User: The target is a PDZ domain-containing protein from Emiliania huxleyi, possibly just one domain of it, and the binder is a 75-residue minibinder.

Target: MCEDEEGDEDGADEDDELPAAEMKKMKKRNVTLTLERIDGSLGIAVAGNQVTAVHKNGAGEAAGLEIGDLITEVNGKDTHLDTFGSLLPKDKTKPIKLRVVRLDAL

Starting binder: SDAEVENQINMFYEYLLIEAMDGLSEEKMKKLEKIAEKVKPMAKSKKQRKRFRRLMRFLKKLKRALAAAAAAAAD

This is the structural model for those sequences.
Amino acid sequence: MCEDEEGDEDGADEDDELPAAEMKKMKKRNVTLTLERIDGSLGIAVAGNQVTAVHKNGAGEAAGLEIGDLITEVNGKDTHLDTFGSLLPKDKTKPIKLRVVRLDAL
Amino acid sequence: SDAEVENQINMFYEYLLIEAMDGLSEEKMKKLEKIAEKVKPMAKSKKQRKRFRRLMRFLKKLKRALAAAAAAAAD
């Protein structure tokens, strides 16, 4: 393999503190929500365990979910190794207790 | 797939961010390292490996900070 990476001269300085820079500008909140399906639908889209869309008038909006929320627990079960969808109760009439982490600008 | 790998790298970034903000502990560091071990073999493209390497660099900085805080905790 050739080492012809022209690399990281300017980008490294600007990018190597991504989490640190965001931690300095952000405030973490843990939010506990109850999500109840409306017409069998959650009313949200997720990528992994992060909310990427909240549909208008859907269950997610009614529960108070926001785009960017990271779902960290589903019914008391940690999501760090399991996906949000895999932890959902099979009974679609049951409410879903969520814990999410929301990052707010200071 | 590329989409799934991107999701896993994004999750690593977000867990790294939120665990560091909570006050770092050995238990949280071990969780982050387990996630890193899961994601490392998935990052196959040069771009994905660059992203992962940057996150690992930050994780190493956090690990150093944890060790320094433990050394100072006698005070």

Where is the site?

Model: It spans the target's strands around Lys28, Gln50 and Leu70, a loop from Asp78 to Leu81, and helical residues between Asp15 and Met23. The starting binder has no reliable placement on the target. All structures and effects on binding here come from computation, with nothing measured in an experiment.

User: What does Asn7Thr + Ile18Val do in the binder's first helix?

Model: With the start unplaced, neither old residue has contacts to describe. The pair is predicted to improve binding and becomes the best design so far. Thr7 rests on target Ala47, while Val18 packs against target Lys28, Leu70 and Val101 and makes a backbone hydrogen bond to that lysine. Compact side chains may let the helix settle, though neither substitution can be credited alone.

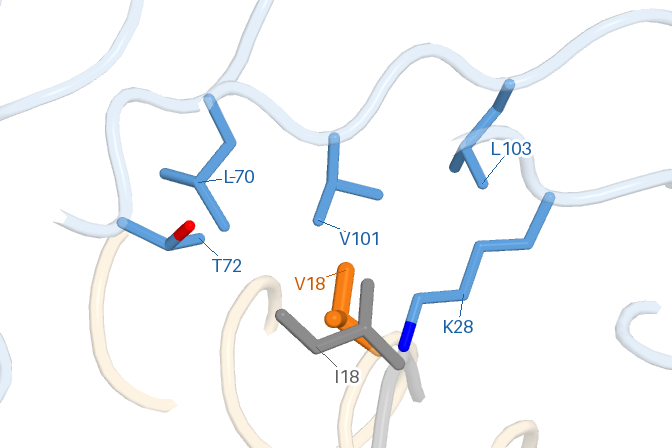
Ile18Val near target Lys28, Leu70 and Val101, with the old side chain gray, the new one orange and target residues blue. The close-ups each come from a single predicted structure, whose polar contacts are dashed; the description keeps to bonds found in a majority of the models.

User: Glu19 in the same helix hydrogen-bonds to target His80. What about Glu19Asp?

Model: The calculation strongly favors it, so it joins the best design so far. Asp19 keeps the bond to His80. Binder Glu14 gains one to target Gln50, while Val18 loses its backbone bond. The shorter acid probably holds the histidine at a distance that seats the helix better.

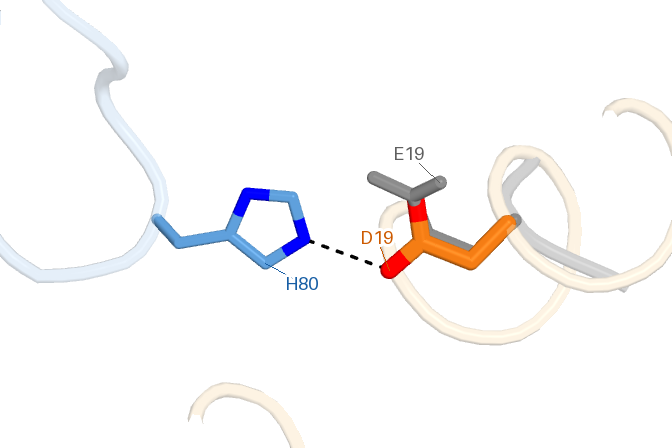
Glu19Asp beside target His80.

User: And Asp19Leu, at that same histidine contact?

Model: The modelled interface deteriorates sharply, and Asp19 stays. The variant cannot be placed with confidence. Leucine is similar in shape but cannot hydrogen-bond through its side chain, which suggests that His80 needs a polar partner.

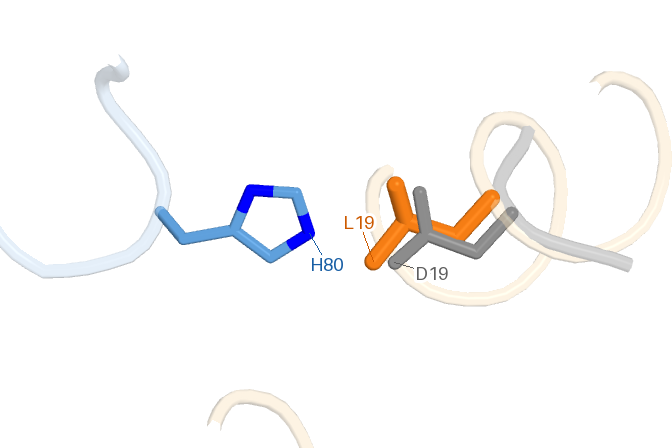
Asp19Leu near target His80, with the variant overlaid on the earlier design's pose.

User: What does Asn10Arg do in the first helix?

Model: Asn10 has no lasting contact with the target, and the calculation is essentially indifferent to the swap, which is not kept. Arg10 only grazes target Gln50, and binder Phe58 picks up packing on target Ala20. The arginine seems to find no useful partner.

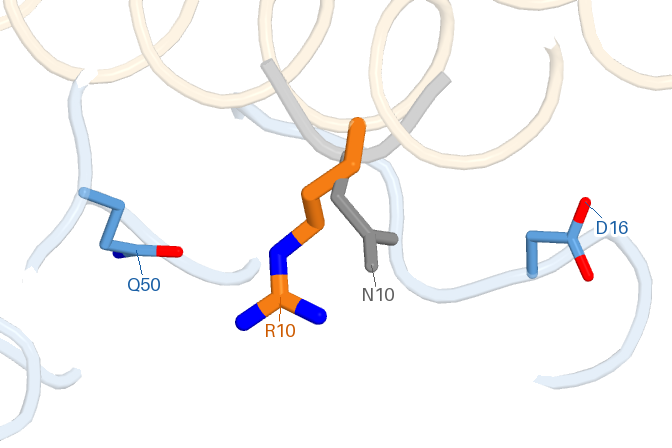
Asn10Arg with target Asp16 and Gln50.

User: What about Tyr15Leu + Ala20Ile, also in that helix?

Model: Tyr15 hydrogen-bonds to target Asn49 and Thr79, including the latter's backbone, and packs on Leu70 and His80. Binder Ala20 lies against target Met23. Replacing both is expected to hurt badly, so the variant is dropped. No dependable pose remains. Losing the tyrosine's bonds could explain this, as could crowding by isoleucine.

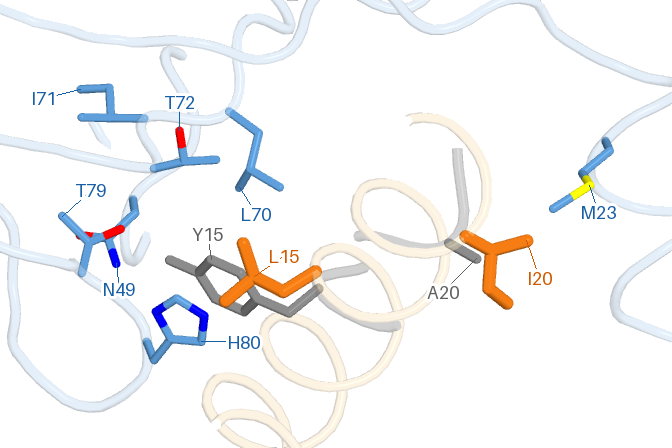
Tyr15Leu + Ala20Ile among target Met23, Asn49, Leu70, Thr79 and His80.

User: In the second helix, Lys31 forms a salt bridge with target Asp78 and leans on His80. How does Lys31Tyr fare?

Model: It is strongly disfavored by the calculation and set aside. Tyr31 packs on target His80 and Leu81, but the salt bridge is gone. The first helix gains contacts with target Glu22 and Ile71, while Met11 leaves target Leu70 and Glu14 leaves Gln50. Ring packing apparently cannot replace the charge pair.

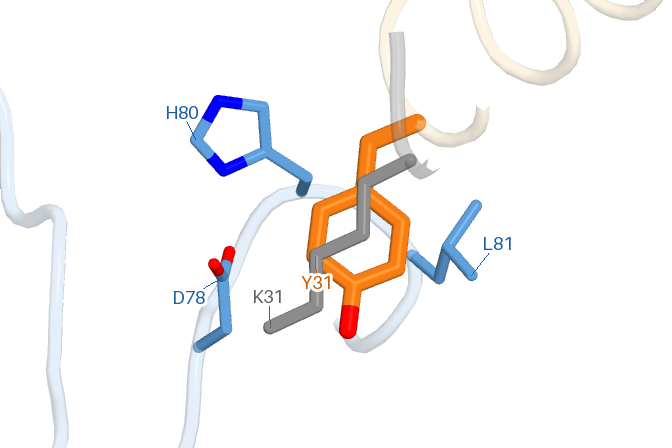
Lys31Tyr with target Asp78, His80 and Leu81.

User: What happens with Glu14Leu + Leu55Lys?

Model: Glu14 hydrogen-bonds to target Gln50 and packs on it and Leu70, while Leu55, in the third helix, has no stable contact. Predicted binding is about unchanged, and the pair is not adopted. Leu14 keeps the packing without the hydrogen bond. Lys55 and binder Lys46 form salt bridges with target Asp16 and Glu6, respectively, and binder Met21 loses target Lys27. Gains and losses may cancel.

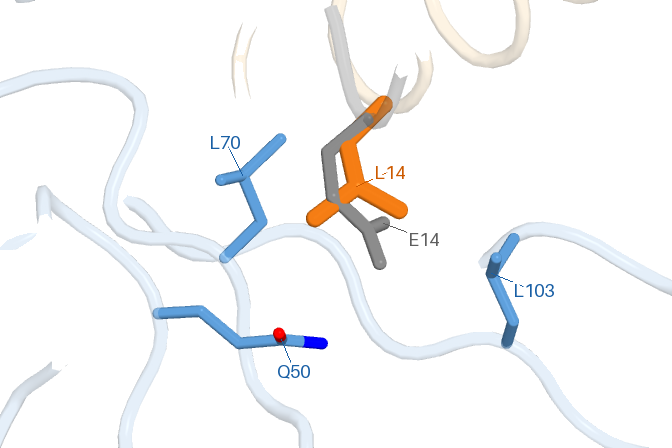
Glu14Leu with target Gln50, Leu70 and Leu103.

User: And Met11Ile + Phe58Asp?

Model: Met11, in the first helix, lies across target Gly48, Asn49, Gln50 and Leu70. Phe58, in the third, packs on target Leu18. This variant is predicted to impair binding severely and is discarded. The binder loses its defined placement. Branched isoleucine may not follow methionine's path, and aspartate puts a negative charge near an acidic stretch; either could be responsible.

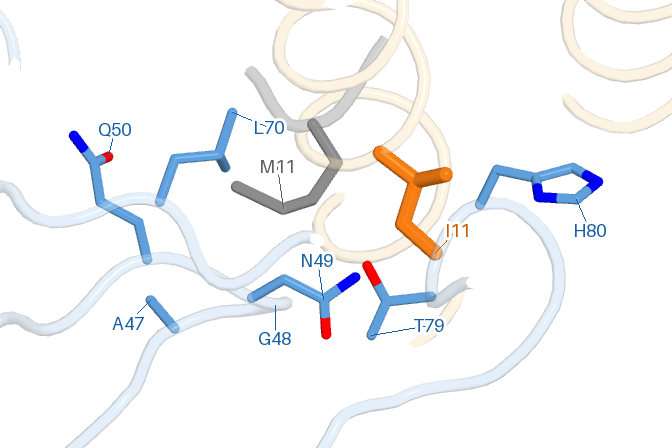
Met11Ile near target Gly48, Asn49, Gln50 and Leu70.

User: What does Tyr15Met do on its own?

Model: It replaces the ring that packs on target Leu70 and His80 and bonds to Asn49 and Thr79. The modelled interface deteriorates greatly, so tyrosine stays. Again no reliable pose emerges, this time from one substitution. Methionine, like leucine, is hydrophobic but lacks the ring and hydroxyl that this spot probably needs.

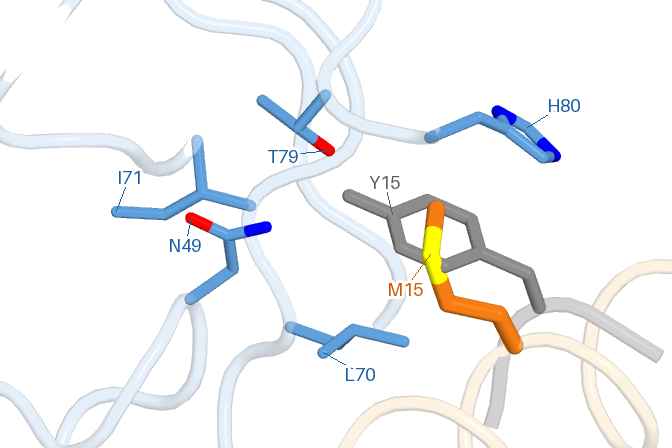
Tyr15Met near target Asn49, Leu70, Thr79 and His80.

User: How about Met21Val + Phe58Tyr?

Model: Met21, in the first helix, packs on target Met26, Lys27, Lys28 and Leu103, and Phe58 on target Leu18. The calculation heavily disfavors the pair, which is not kept. The binder's position becomes uncertain. Valine may be too short to span that patch, although the added hydroxyl at 58 could also contribute.

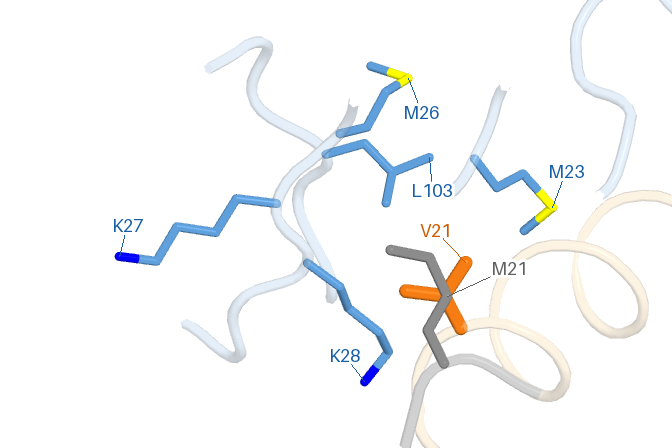
Met21Val near target Met23, Met26, Lys27, Lys28 and Leu103.

User: What about Met11Leu + Lys50Glu?

Model: Met11 covers target Gly48 through Gln50 and Leu70, whereas Lys50, in the third helix, has no regular partner. The variant is expected to hurt and is left behind. Leu11 reaches only Gly48, and Glu50 finds no partner either. Binder Glu14 loses target Gln50, and binder Ala20 loses Met23. Reduced packing at 11 is a plausible cause, but the charge reversal may matter too.

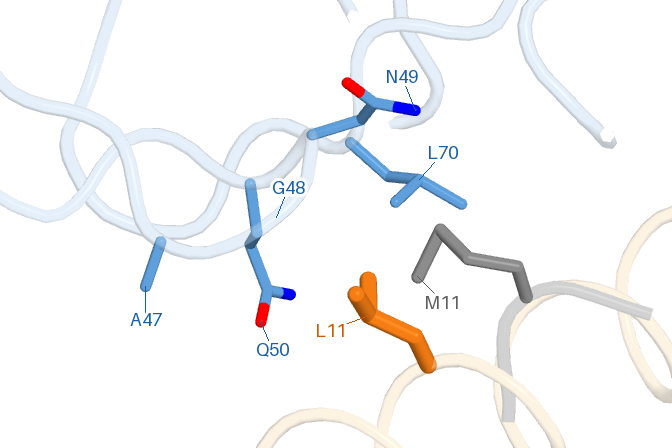
Met11Leu with target Ala47, Gly48, Asn49, Gln50 and Leu70.

User: And Lys50Tyr + Leu55Lys, both in the third helix?

Model: Neither old residue touches the target consistently. The predicted impairment is large, and neither substitution is retained. Tyr50 merely brushes target Asp15, and Lys55 brushes target Leu18 without its earlier salt bridge. The first helix gains contacts with target Pro19, Glu22 and Ile71, but Glu14 loses Gln50. These shifts do not clearly explain so large an effect.

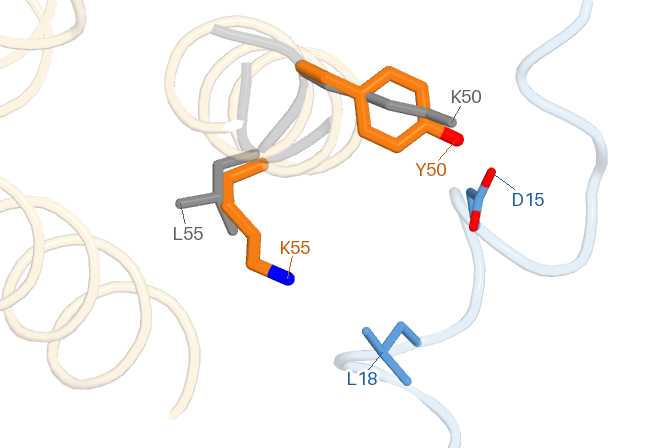
Lys50Tyr + Leu55Lys near target Asp15 and Leu18, with the old binder overlaid on the new pose.

User: Leu32, in the second helix, makes only glancing contact with target His80. What does Leu32Arg do?

Model: It is expected to hurt greatly, so leucine stays. The variant has no trustworthy pose. So light a contact hardly accounts for that; perhaps the leucine helps hold the binder's own helices together.

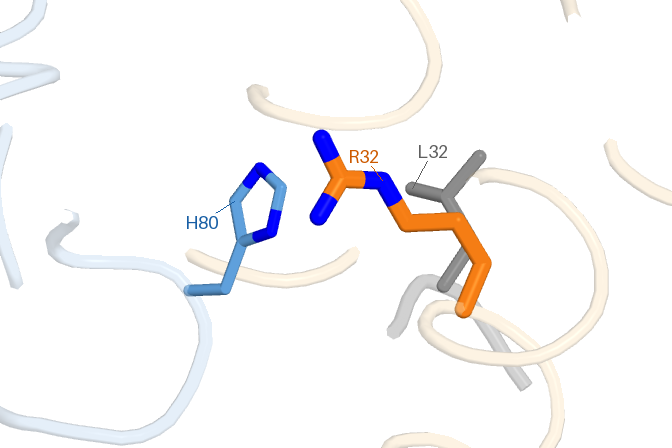
Leu32Arg near target His80.

User: What about Lys31Arg, where the lysine meets target Asp78 and His80?

Model: Binding is predicted to weaken, and lysine is retained. Arg31 still forms the salt bridge and packs on both residues, so the contacts do not explain the decline. Since tyrosine fares worse still, charge probably matters, with lysine's slimmer tip fitting best.

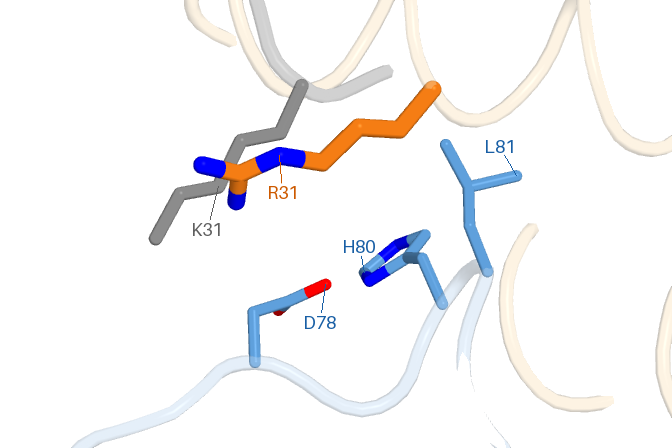
Lys31Arg with target Asp78, His80 and Leu81.

User: How does Leu16Asn + Ile35Lys fare?

Model: Leu16, in the first helix, has no persistent target contact, and Ile35, in the second, packs on target His80. The calculation strongly disfavors this variant, and it is dropped. No clear pose survives. Both substitutions make a hydrophobic position polar, which could disturb the binder's core or its fit around the histidine.

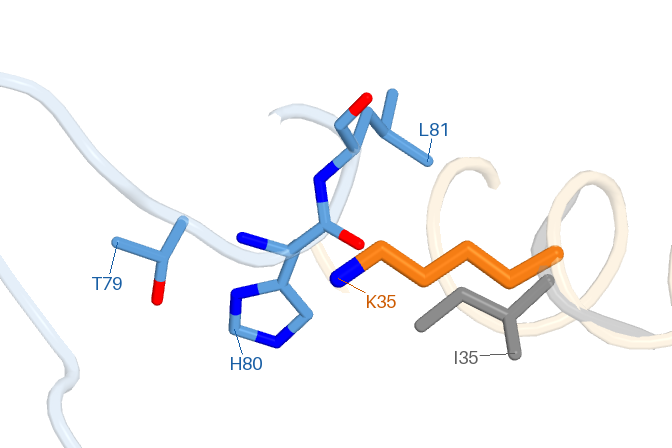
Ile35Lys near target Thr79, His80 and Leu81, with the variant overlaid on the earlier design's pose.

User: And Arg51Gln + Phe58Val in the third helix?

Model: Arg51 has no steady partner, while Phe58 rests on target Leu18. The modelled interface deteriorates, so both old residues stay. Gln51 remains unengaged, Val58 packs on target Asp16, and binder Arg57 gains a salt bridge with that aspartate. However, binder Glu14 loses target Gln50 and binder Ala20 loses Met23. The third helix may gain its new hold at the first helix's expense.

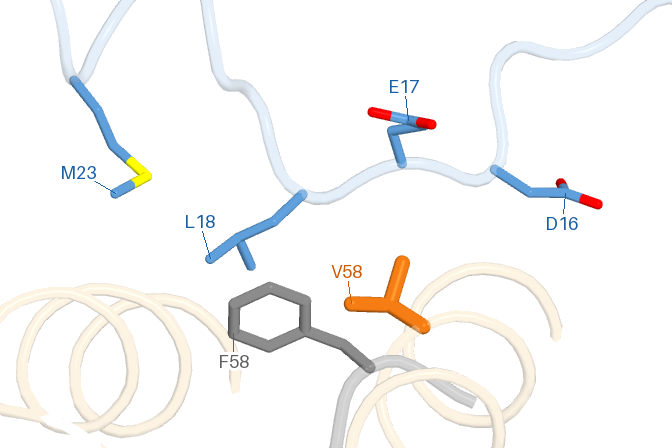
Phe58Val with target Asp16, Glu17, Leu18 and Met23.

User: What does Met11Ala + Asp22Tyr do in the first helix?

Model: Met11 packs on target Gly48 through Gln50 and Leu70, and Asp22 packs and forms a salt bridge with target Lys28. The pair is predicted to impair binding greatly and is not kept. The pose shifts: Ala11 loses steady contact, Tyr22 lies on target Asn30, and Thr7 and Glu14 lose target Ala47 and Gln50. Binder Lys28 and Leu32 now pack on target His80. Removing two likely anchors may let the helix slide.

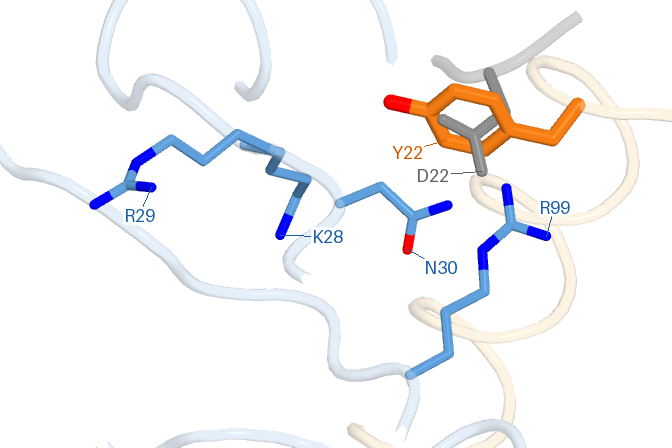
Asp22Tyr with target Lys28, Arg29, Asn30 and Arg99.

User: What about Glu14Leu + Asp75Gln?

Model: Glu14 bonds to target Gln50 and packs on it and Leu70; Asp75, at the binder's tail, has no stable contact. This pair is expected to help and becomes the best design so far. Leu14 packs on the same residues, Gln75 stays unengaged, and binder Met21 loses target Lys27. Leucine may suit the nonpolar Leu70, and shedding negative charge may suit this acidic target. Glu14Leu gave no net gain alongside Leu55Lys, however, so the credit remains unassigned.

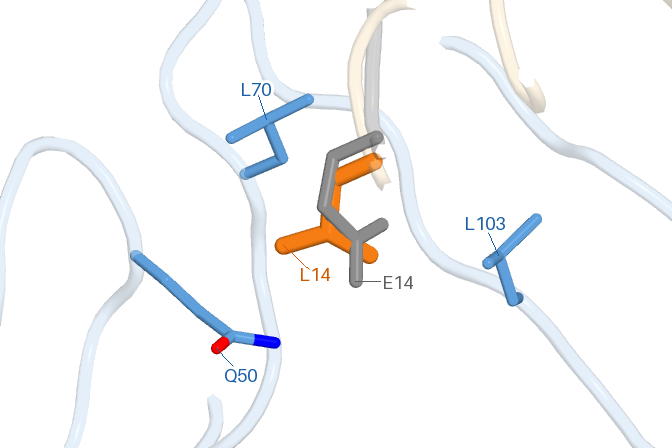
Glu14Leu beside target Gln50, Leu70 and Leu103.

User: Which design is best overall?

Model: The one carrying Asn7Thr + Glu14Leu + Ile18Val + Glu19Asp + Asp75Gln. The calculation favors it far above the start and places its interface with confidence.

Its sequence: SDAEVETQINMFYLYLLVDAMDGLSEEKMKKLEKIAEKVKPMAKSKKQRKRFRRLMRFLKKLKRALAAAAAAAAQ

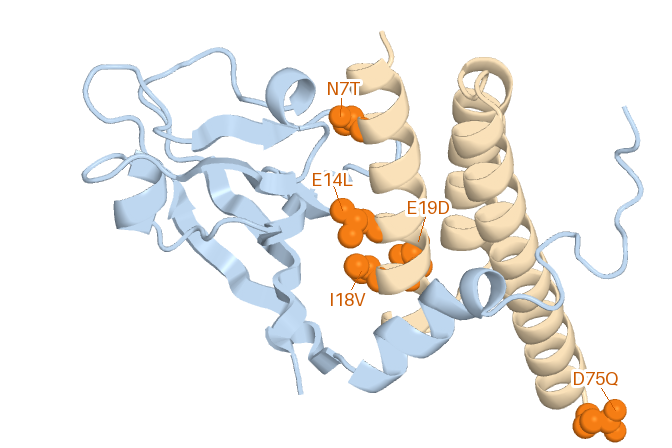
The final complex, with the target pale blue, the binder pale orange and side chains that differ from the start as orange spheres.

User: What does this target want from a binder?

Model: The predictions favor a first helix anchored by tyrosine at 15, bonding to target Asn49 and Thr79, and a short acid at 19 for target His80. From the second helix, they favor lysine at 31 for target Asp78 and leucine over arginine at 32. Single substitutions support these choices.

Paired substitutions, less decisively, favor Thr7, Leu14 and Val18 against the target's strands, long flexible methionines at 11 and 21, Asp22 opposite target Lys28, and hydrophobic Ile35 on His80. In the final model, the third helix adds salt bridges from Arg54 and Arg57 to target Asp15 and Asp16, with Phe58 on target Pro19.

The predictions argue against purely hydrophobic replacements at 15 or 19, bulkier groups at 31, shortening the methionines, or putting charge at 32 or 35. Even an added salt bridge brings no predicted gain when the first helix loses packing along with it.